Reading a Nanobody's Interface with Cse2

A leucine at the end of a helix, offering both its greasy side chain and its backbone, marks this site on the CRISPR-associated protein Cse2 from Thalassospira. Around it lie prolines, aromatic rings, polar loops and the start of the target chain.

Target sequence: MTLTDIIPKLASHLGGLPLGDLAELRRQQVKGPGAPAFWRLASQYGFLHQPVEPWVAITKIMAILTPRAAQGDAGSLHSRSYPLGRALCDGGQSGWVSGANAMPVFSEARLARLIALPFNRRAEGLERAVRMIANKRDKNIGIDCFDIANLLLSDDPSHIQKLSKAYYGRLDAATNPKGN

Starting nanobody: QVQLVESGGGLVQAGDSLRLSCAASGRTSYYYVMGWFRQALGKEREFVAVIEWYGGSTYYTDSVKGRFTISRDNAKNTVYLQMNSLKPEDTAVYYCARDLDFDTKTRRLPGDNVYWGQGTQVTVSS

Here is the predicted structure of the unmutated complex.
């Protein structure tokens, strides 16, 4: 299985996990050895032989974003149409207030600090970022979980650039609606 | 960034074998794929073979299954394509590629930053 296969299946499965298992994934240390729930997912979804550190971080961050309450009627956790950078700006909220004074949920100063982190600190920074939006996001609005995986698996600058482009694209659309 | 250098192409007769090599330099990631695509004259570039670097999973287009084998050497950061029982239909420019992922359903490299080699000509005469 490649990432194209793993990430959507993982996102779908997390939405159906028992709350104890989901909480266990959320409590993992991003550089830790992986909780029992992590190893069960790794075995089931084909990343048992992949590097442990990035996959522990991926599963933790996706679990933080996974709603705990509305399992059956929620939209997909994963949506290719909603970049992570957009969600950092608008919080993944259908009701996010726009206009000339739009205020990003994840501030520009916080984004600048995140994108400046060295690759080996990115997991900690990304965890903090997603915790700021997790309780605010509309559970029916998915987030592109490939953006999460790509940021944690690769130091290619294009993944950071995509994050910024989506964030500022959303902010610009909110403050300059005629240009849309 | 990532640079890819292919070698091993040439002119051979039907039934012969060739081994293509592609040496990569530049960035290293926790996860990526490398592979081979080919473009015959007047046709679109098509998927031939891909290997998932750390997992070792391999994927082949149907027309080369059982004849071609993709492999890698981690120490040399090099991917190989062993092409056996070559046919005139295998005549093409063969491109090495690297991406973060491979979409097994569309048989495409889905990344925004796919890296391509310059290509090496393989010509199979009857």
């Amino acid at each position: 299985m490649t990432l194209t296969d793993i990430i959507p299946k993982l996102a779908s499965h997390l939405g159906g996990l028992p709350l104890g298992d989901l909480a266990e994934l959320r409590r993992q240390q991003v550089k830790g050895p992986g909780a029992p729930a992590f190893w069960r997912l790794a075995s089931q979804y084909g990343f048992l032989h992949q590097p442990v550190e990035p996959w522990v971080a991926i599963t933790k961050i996706m679990a933080i974003l996974t709603p705990r309450a509305a399992q059956g009627d929620a939209g997909s956790l994963h949506s290719r149409s909603y970049p992570l950078g957009r969600a950092l700006c608008d919080g993944g909220q259908s009701g996010w207030v726009s206009g000339a004074n739009a205020m990003p949920v994840f501030s520009e100063a916080r984004l600048a600090r995140l994108i400046a982190l060295p690759f080996n600190r990115r997991a900690e920074g990304l965890e903090r970022a997603v915790r700021m939006i997790a309780n605010k996001r509309d559970k029916n609005i998915g987030i592109d979980c490939f953006d999460i995986a790509n940021l944690l698996l690769s130091d290619d600058p294009s993944h950071i650039q995509k994050l910024s482009k989506a964030y500022y694209g959303r902010l610009d659309a909110a403050t300059n609606p005629k240009g849309n | 960034q990532v640079q890819l250098v292919e070698s091993g192409g040439g002119l051979v007769q039907a039934g012969d074998s060739l081994r293509l090599s592609c040496a990569a330099s530049g960035r290293t990631s926790y996860y990526y794929v490398m592979g081979w695509f080919r473009q015959a004259l007047g046709k679109e570039r098509e998927f031939v073979a891909v290997i998932e670097w750390y997992g070792g999973s391999t994927y082949y287009t149907d027309s080369v299954k059982g004849r071609f084998t993709i492999s890698r050497d981690n120490a040399k950061n090099t991917v190989y394509l062993q092409m056996n029982s070559l046919k005139p239909e295998d005549t093409a420019v063969y491109y090495c590629a690297r991406d973060l992922d491979f979409d097994t359903k569309t048989r495409r490299l889905p990344g925004d930053n796919v890296y391509w080699g310059q290509g090496t000509q393989v010509t199979v005469s009857s």

All structures and outcomes here come from computed predictions, not from measurements of binding. Residues are numbered sequentially along each chain, not by an antibody scheme. Each mutant is compared with its parent, the best design so far.

L109F enlarges a residue in the binder's CDR3 loop that has no stable target contact. Is complex formation predicted to be favoured or disfavoured?

Result: Strongly favoured, and this mutant becomes the parent. Phe109 makes no lasting contact either, but binder Ser29 shifts from target Ser154 to hydrogen-bond with the Leu153 backbone, and binder Tyr54 settles against target Pro51. The ring may act indirectly, by adjusting how the loops sit.

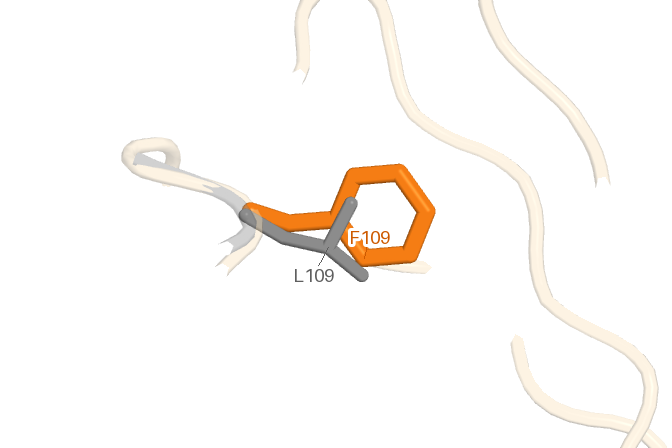
L109F, with no target residue near enough to draw; close-ups show old side chains in gray, new ones in orange and target residues in blue. The close-ups each come from a single predicted structure, whose polar contacts are dashed; some don't hold up in repeat predictions, and the text doesn't count them.

In CDR1, Thr28 grazes target Asp155 and Ser29 bonds to the target's Leu153 backbone. Is the T28V/S29R mutant expected to retain less affinity than the parent?

Result: Yes, far less is predicted, and no reliable binding arrangement emerges. Arginine may be too bulky so near the target backbone, though the valine could also be responsible.

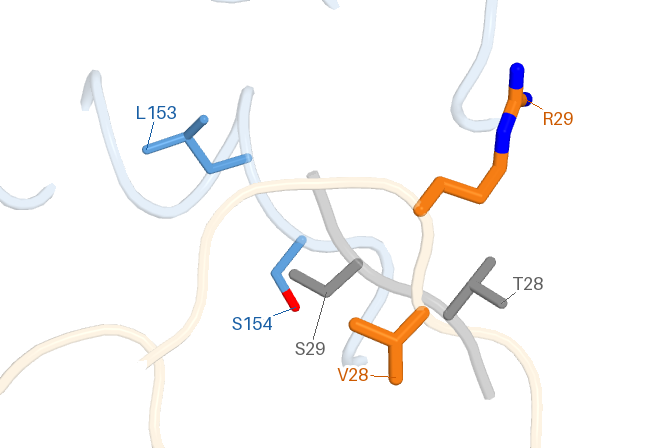
T28V/S29R beside target Leu153 and Ser154.

Binder Tyr54 rests on target Gln50 and Pro51, while binder Asp101 hydrogen-bonds to Thr2, Thr4 and the backbone of Leu3 and Thr4. Should Y54R/D101P be considered a predicted downgrade?

Result: Yes, a large one, with no dependable model of the complex. Proline cannot reproduce the aspartate's hydrogen bonds, a plausible cause that cannot be separated from the loss of the tyrosine.

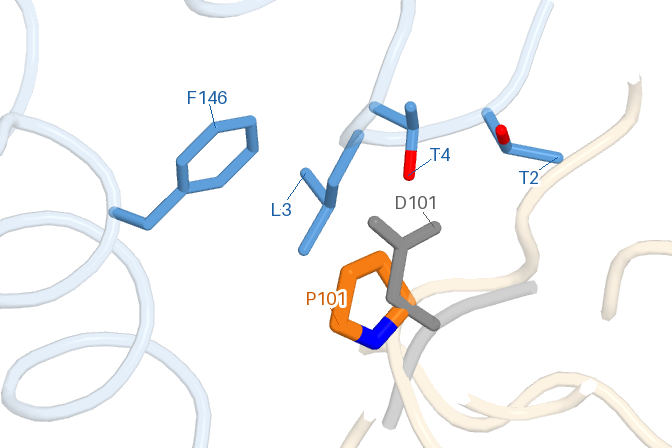
D101P overlaid on the parent's pose, with target Thr2, Leu3, Thr4 and Phe146.

D99S/G111E changes two CDR3 residues, neither in regular contact with the target. Do the mutations favour or disfavour the modelled complex?

Result: They disfavour it. The new residues also stay off the target, so contacts do not explain the loss.

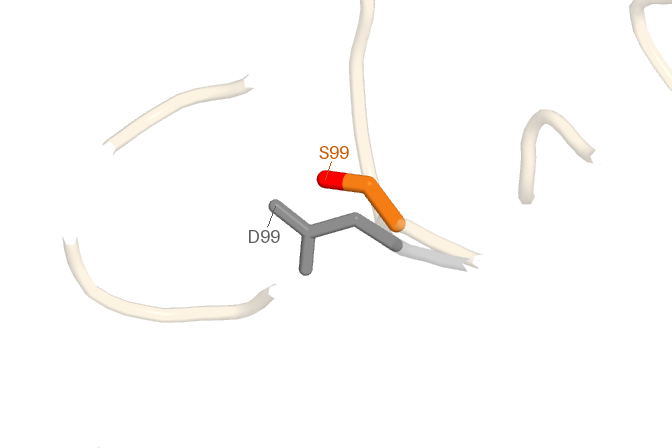
D99S, with no target residue close enough to show.

In CDR2, Tyr54 lies against target Gln50 and Pro51, and Ser57 hydrogen-bonds to the backbone of target Met1. Does Y54W/S57E retain less predicted affinity than the parent?

Result: Yes, it is computed to retain less. Glu57 keeps the Met1 bond and binder Leu100 gains contact with target Leu3, but Trp54 rests on Pro51 alone. Lost packing against Gln50 or the added charge may be the cost.

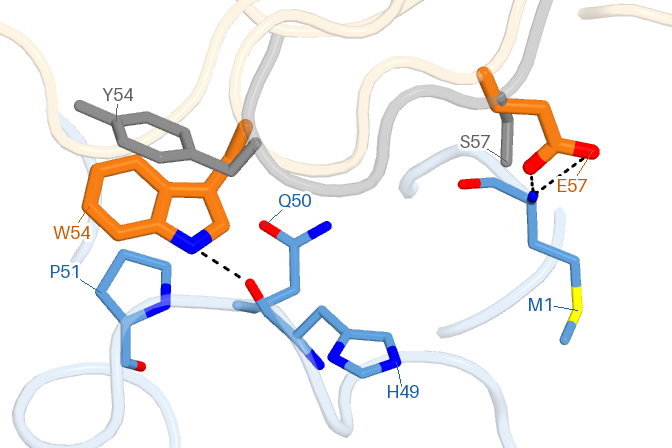
Y54W/S57E with target Met1, His49, Gln50 and Pro51.

Binder Thr28 only brushes target Asp155, whereas Tyr30 nestles among target Pro51, Pro54, Phe119 and Leu153, bonding backbone to backbone with the last. Is T28N/Y30I a downgrade in the predictions?

Result: Yes, a severe one, and the binder cannot be placed with confidence. Isoleucine branches close to the backbone and may fit this hydrophobic patch poorly, although Asn28 could contribute.

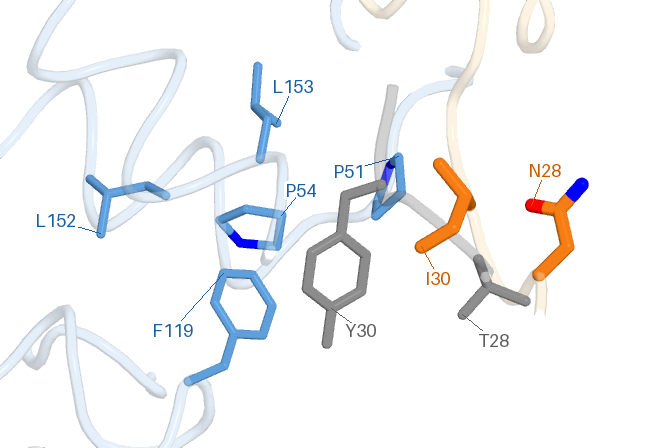
T28N/Y30I overlaid on the parent's pose, near target Pro51, Pro54, Phe119 and Leu153.

S29D/Y30L replaces the binder serine bonded to the target's Leu153 backbone and the tyrosine in that same patch. Is predicted complex formation favoured or disfavoured?

Result: Favoured, and both mutations are carried forward. Asp29 touches and hydrogen-bonds to target Ser154. Leu30 gives up Pro51 but keeps Pro54, Phe119, Leu153 and the backbone bond, while binder Arg27 loses its salt bridge to target Asp155. Leucine, branching farther out than isoleucine, probably suits the patch, and a carboxylate is a good partner for serine, but neither mutation can be credited alone.

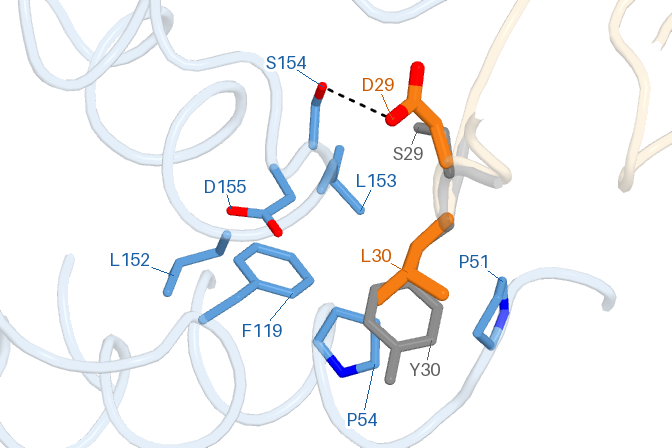
S29D/Y30L with target Pro51, Pro54, Phe119, Leu153 and Ser154.

Binder Asp99 and Thr106 have no consistent partner on the target. Is D99S/T106R expected to hold less affinity than the new parent?

Result: No, it is predicted to hold more, and it becomes the parent. Neither new residue engages the target steadily, leaving the gain unexplained by contacts. D99S fares worse alongside G111E, so its companion mutation or the parent background seems to matter.

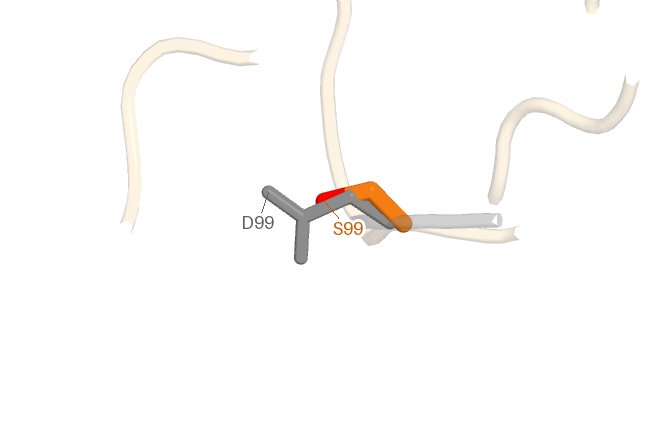
D99S, with no target residue within drawing range.

Binder Asp101 sits against target Leu3 and Thr4, hydrogen-bonding to their backbone and to Thr2 and Thr4. Should D101H count as a predicted downgrade?

Result: No, it is essentially a lateral move, and the parent stays. His101 lies against target Leu3 and Phe146 and hydrogen-bonds to Thr4 and Asn150. The backbone of binder Phe102 gains a bond to Thr4 and binder Thr104 presses on target Asp5, but binder Asp103 leaves Thr4 and nears the like-charged Asp5. Gains and losses appear to cancel.

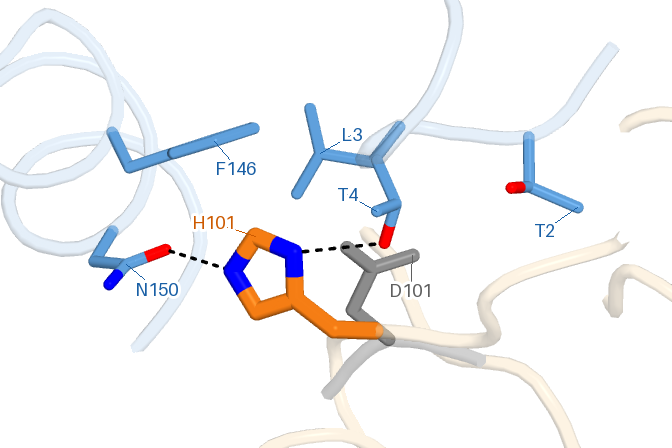
D101H among target Thr2, Leu3, Thr4, Phe146 and Asn150.

Binder Asp29 hydrogen-bonds to target Ser154, while Tyr32 has no persistent contact. Does D29S/Y32F favour or disfavour the computed complex?

Result: It disfavours it. Ser29 still touches Ser154 but loses the hydrogen bond, Phe32 stays off the target, and the salt bridge from binder Arg27 to target Asp155 returns. This suggests the Ser154 bond is worth more than that bridge, though removing the Tyr32 hydroxyl may also matter.

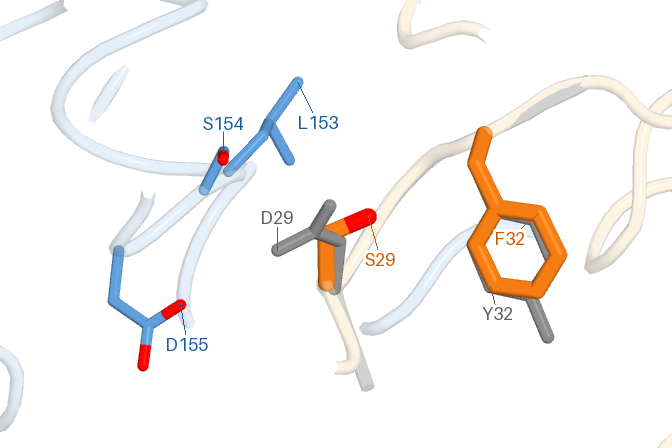
D29S/Y32F with target Leu153, Ser154 and Asp155.

Glu52 in CDR2 hydrogen-bonds to target Gln50. Does E52R retain less modelled affinity than the parent?

Result: Yes, much less in the prediction, which finds no convincing bound arrangement. This mutation stands alone, so the loss belongs to position 52. A longer, oppositely charged side chain probably disrupts the Gln50 bond or crowds its neighbours.

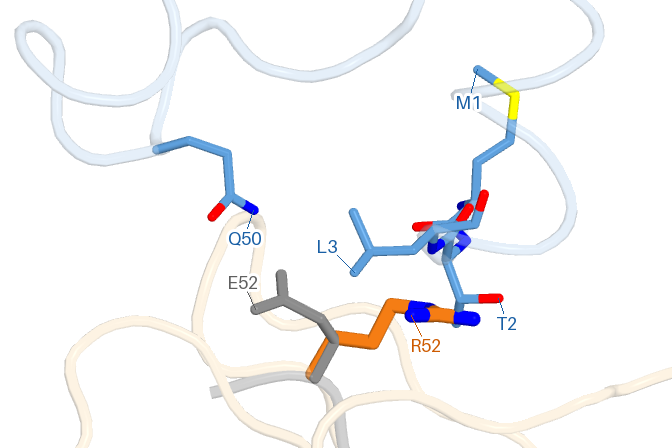
E52R overlaid on the parent's pose, with target Met1, Thr2, Leu3 and Gln50.

Binder Tyr59 bonds to the target's Met1 backbone and leans on Thr2, and binder Asn113 hydrogen-bonds to target Ser158. Would Y59S/N113Y be a predicted step down?

Result: Yes, a steep one, leaving the binder's position uncertain. Serine is probably too short to reach Met1, and tyrosine may be too large beside Ser158; either could account for it.

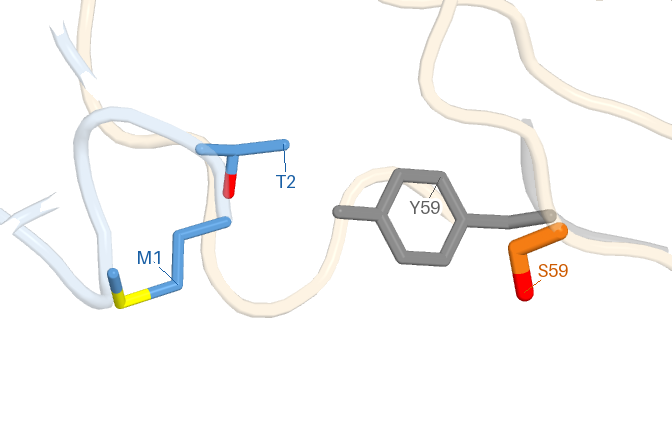
Y59S overlaid on the parent's pose, beside target Met1 and Thr2.

D29L/L100F alters the binder aspartate bonded to target Ser154 and the leucine lying against target Asn150 and Ser154. Is association expected to be favoured or disfavoured?

Result: Heavily disfavoured, with no trustworthy complex to inspect. Leucine's side chain cannot hydrogen-bond and phenylalanine needs more room, so both may disturb the fit around Ser154.

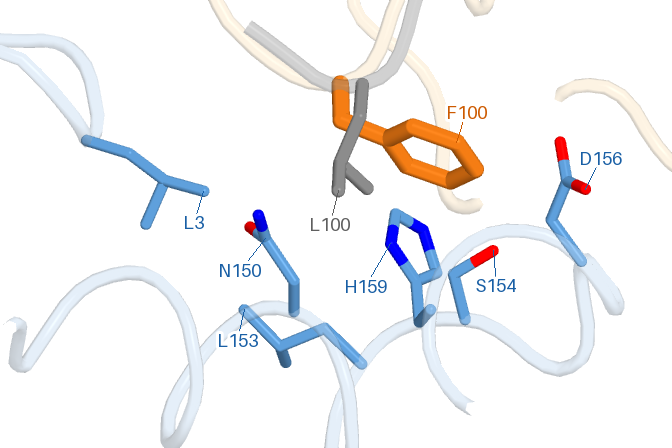
L100F overlaid on the parent's pose, near target Leu3, Asn150, Leu153 and Ser154.

Binder Asp29 holds target Ser154, and Leu30 covers target Pro54, Phe119 and Leu153. Is D29Q/L30G predicted to keep less affinity?

Result: Yes, far less is expected, and the modelled binder finds no settled position. Glycine would leave the hydrophobic patch bare and loosen the loop, while glutamine may be a poor substitute for the shorter aspartate.

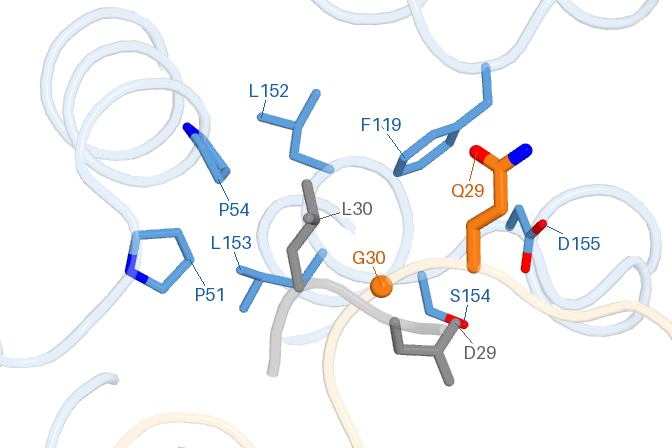
D29Q/L30G with target Pro54, Phe119, Leu153 and Ser154.

Binder Tyr31 fits among target Leu3, Gln50, Trp55 and Leu153 and hydrogen-bonds to the Leu3 backbone, while binder Thr104 bonds to target Asp5. Should Y31M/T104R be considered a computed downgrade?

Result: Yes, a major one, with no reliable docked structure. Methionine lacks the ring and hydroxyl that seem to link separate stretches of the target. Arginine might complement Asp5 in charge, but its own effect is not isolated.

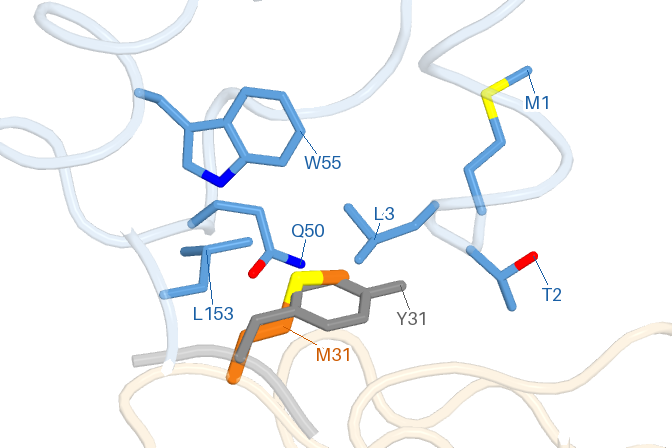
Y31M among target Leu3, Gln50, Trp55 and Leu153.

The best design overall carries S29D/Y30L/D99S/T106R/L109F. It is predicted to be far better than the start, and its interface is modelled with confidence.

Final nanobody: QVQLVESGGGLVQAGDSLRLSCAASGRTDLYYVMGWFRQALGKEREFVAVIEWYGGSTYYTDSVKGRFTISRDNAKNTVYLQMNSLKPEDTAVYYCARSLDFDTKRRRFPGDNVYWGQGTQVTVSS

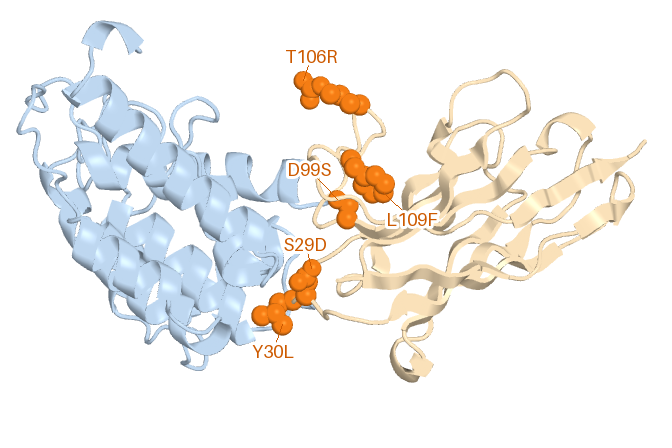
The final complex, with the target in pale blue, the binder in pale orange and side chains that differ from the start as orange spheres.

In CDR1, the predictions favour an aspartate at 29 bonded to target Ser154, a leucine at 30 covering Pro54, Phe119 and Leu153, and a tyrosine at 31 bridging Leu3, Gln50, Trp55 and Leu153. Binder Arg27 ends up paired with target Asp156, and its bridge to Asp155 appears dispensable. In CDR2, they favour keeping Glu52 for target Gln50, Tyr54 for Pro51 and Tyr59 for Met1 and Thr2.

In CDR3, they favour leucine at 100 and a hydrogen-bonding residue at 101, aspartate or histidine, facing the start of the target chain. Small polar residues at 104 and 113 serve target Asp5 and Ser158. Positions outside the interface count too: Phe109 helps by itself, and Ser99 with Arg106 helps as a pair.

The clearest thing to avoid is arginine at 52. On the weaker evidence of paired mutations, the predictions also discourage long or greasy side chains at 29, isoleucine or glycine at 30, proline at 101, aromatic rings at 100 or 113, and giving up the tyrosines at 31, 54 and 59.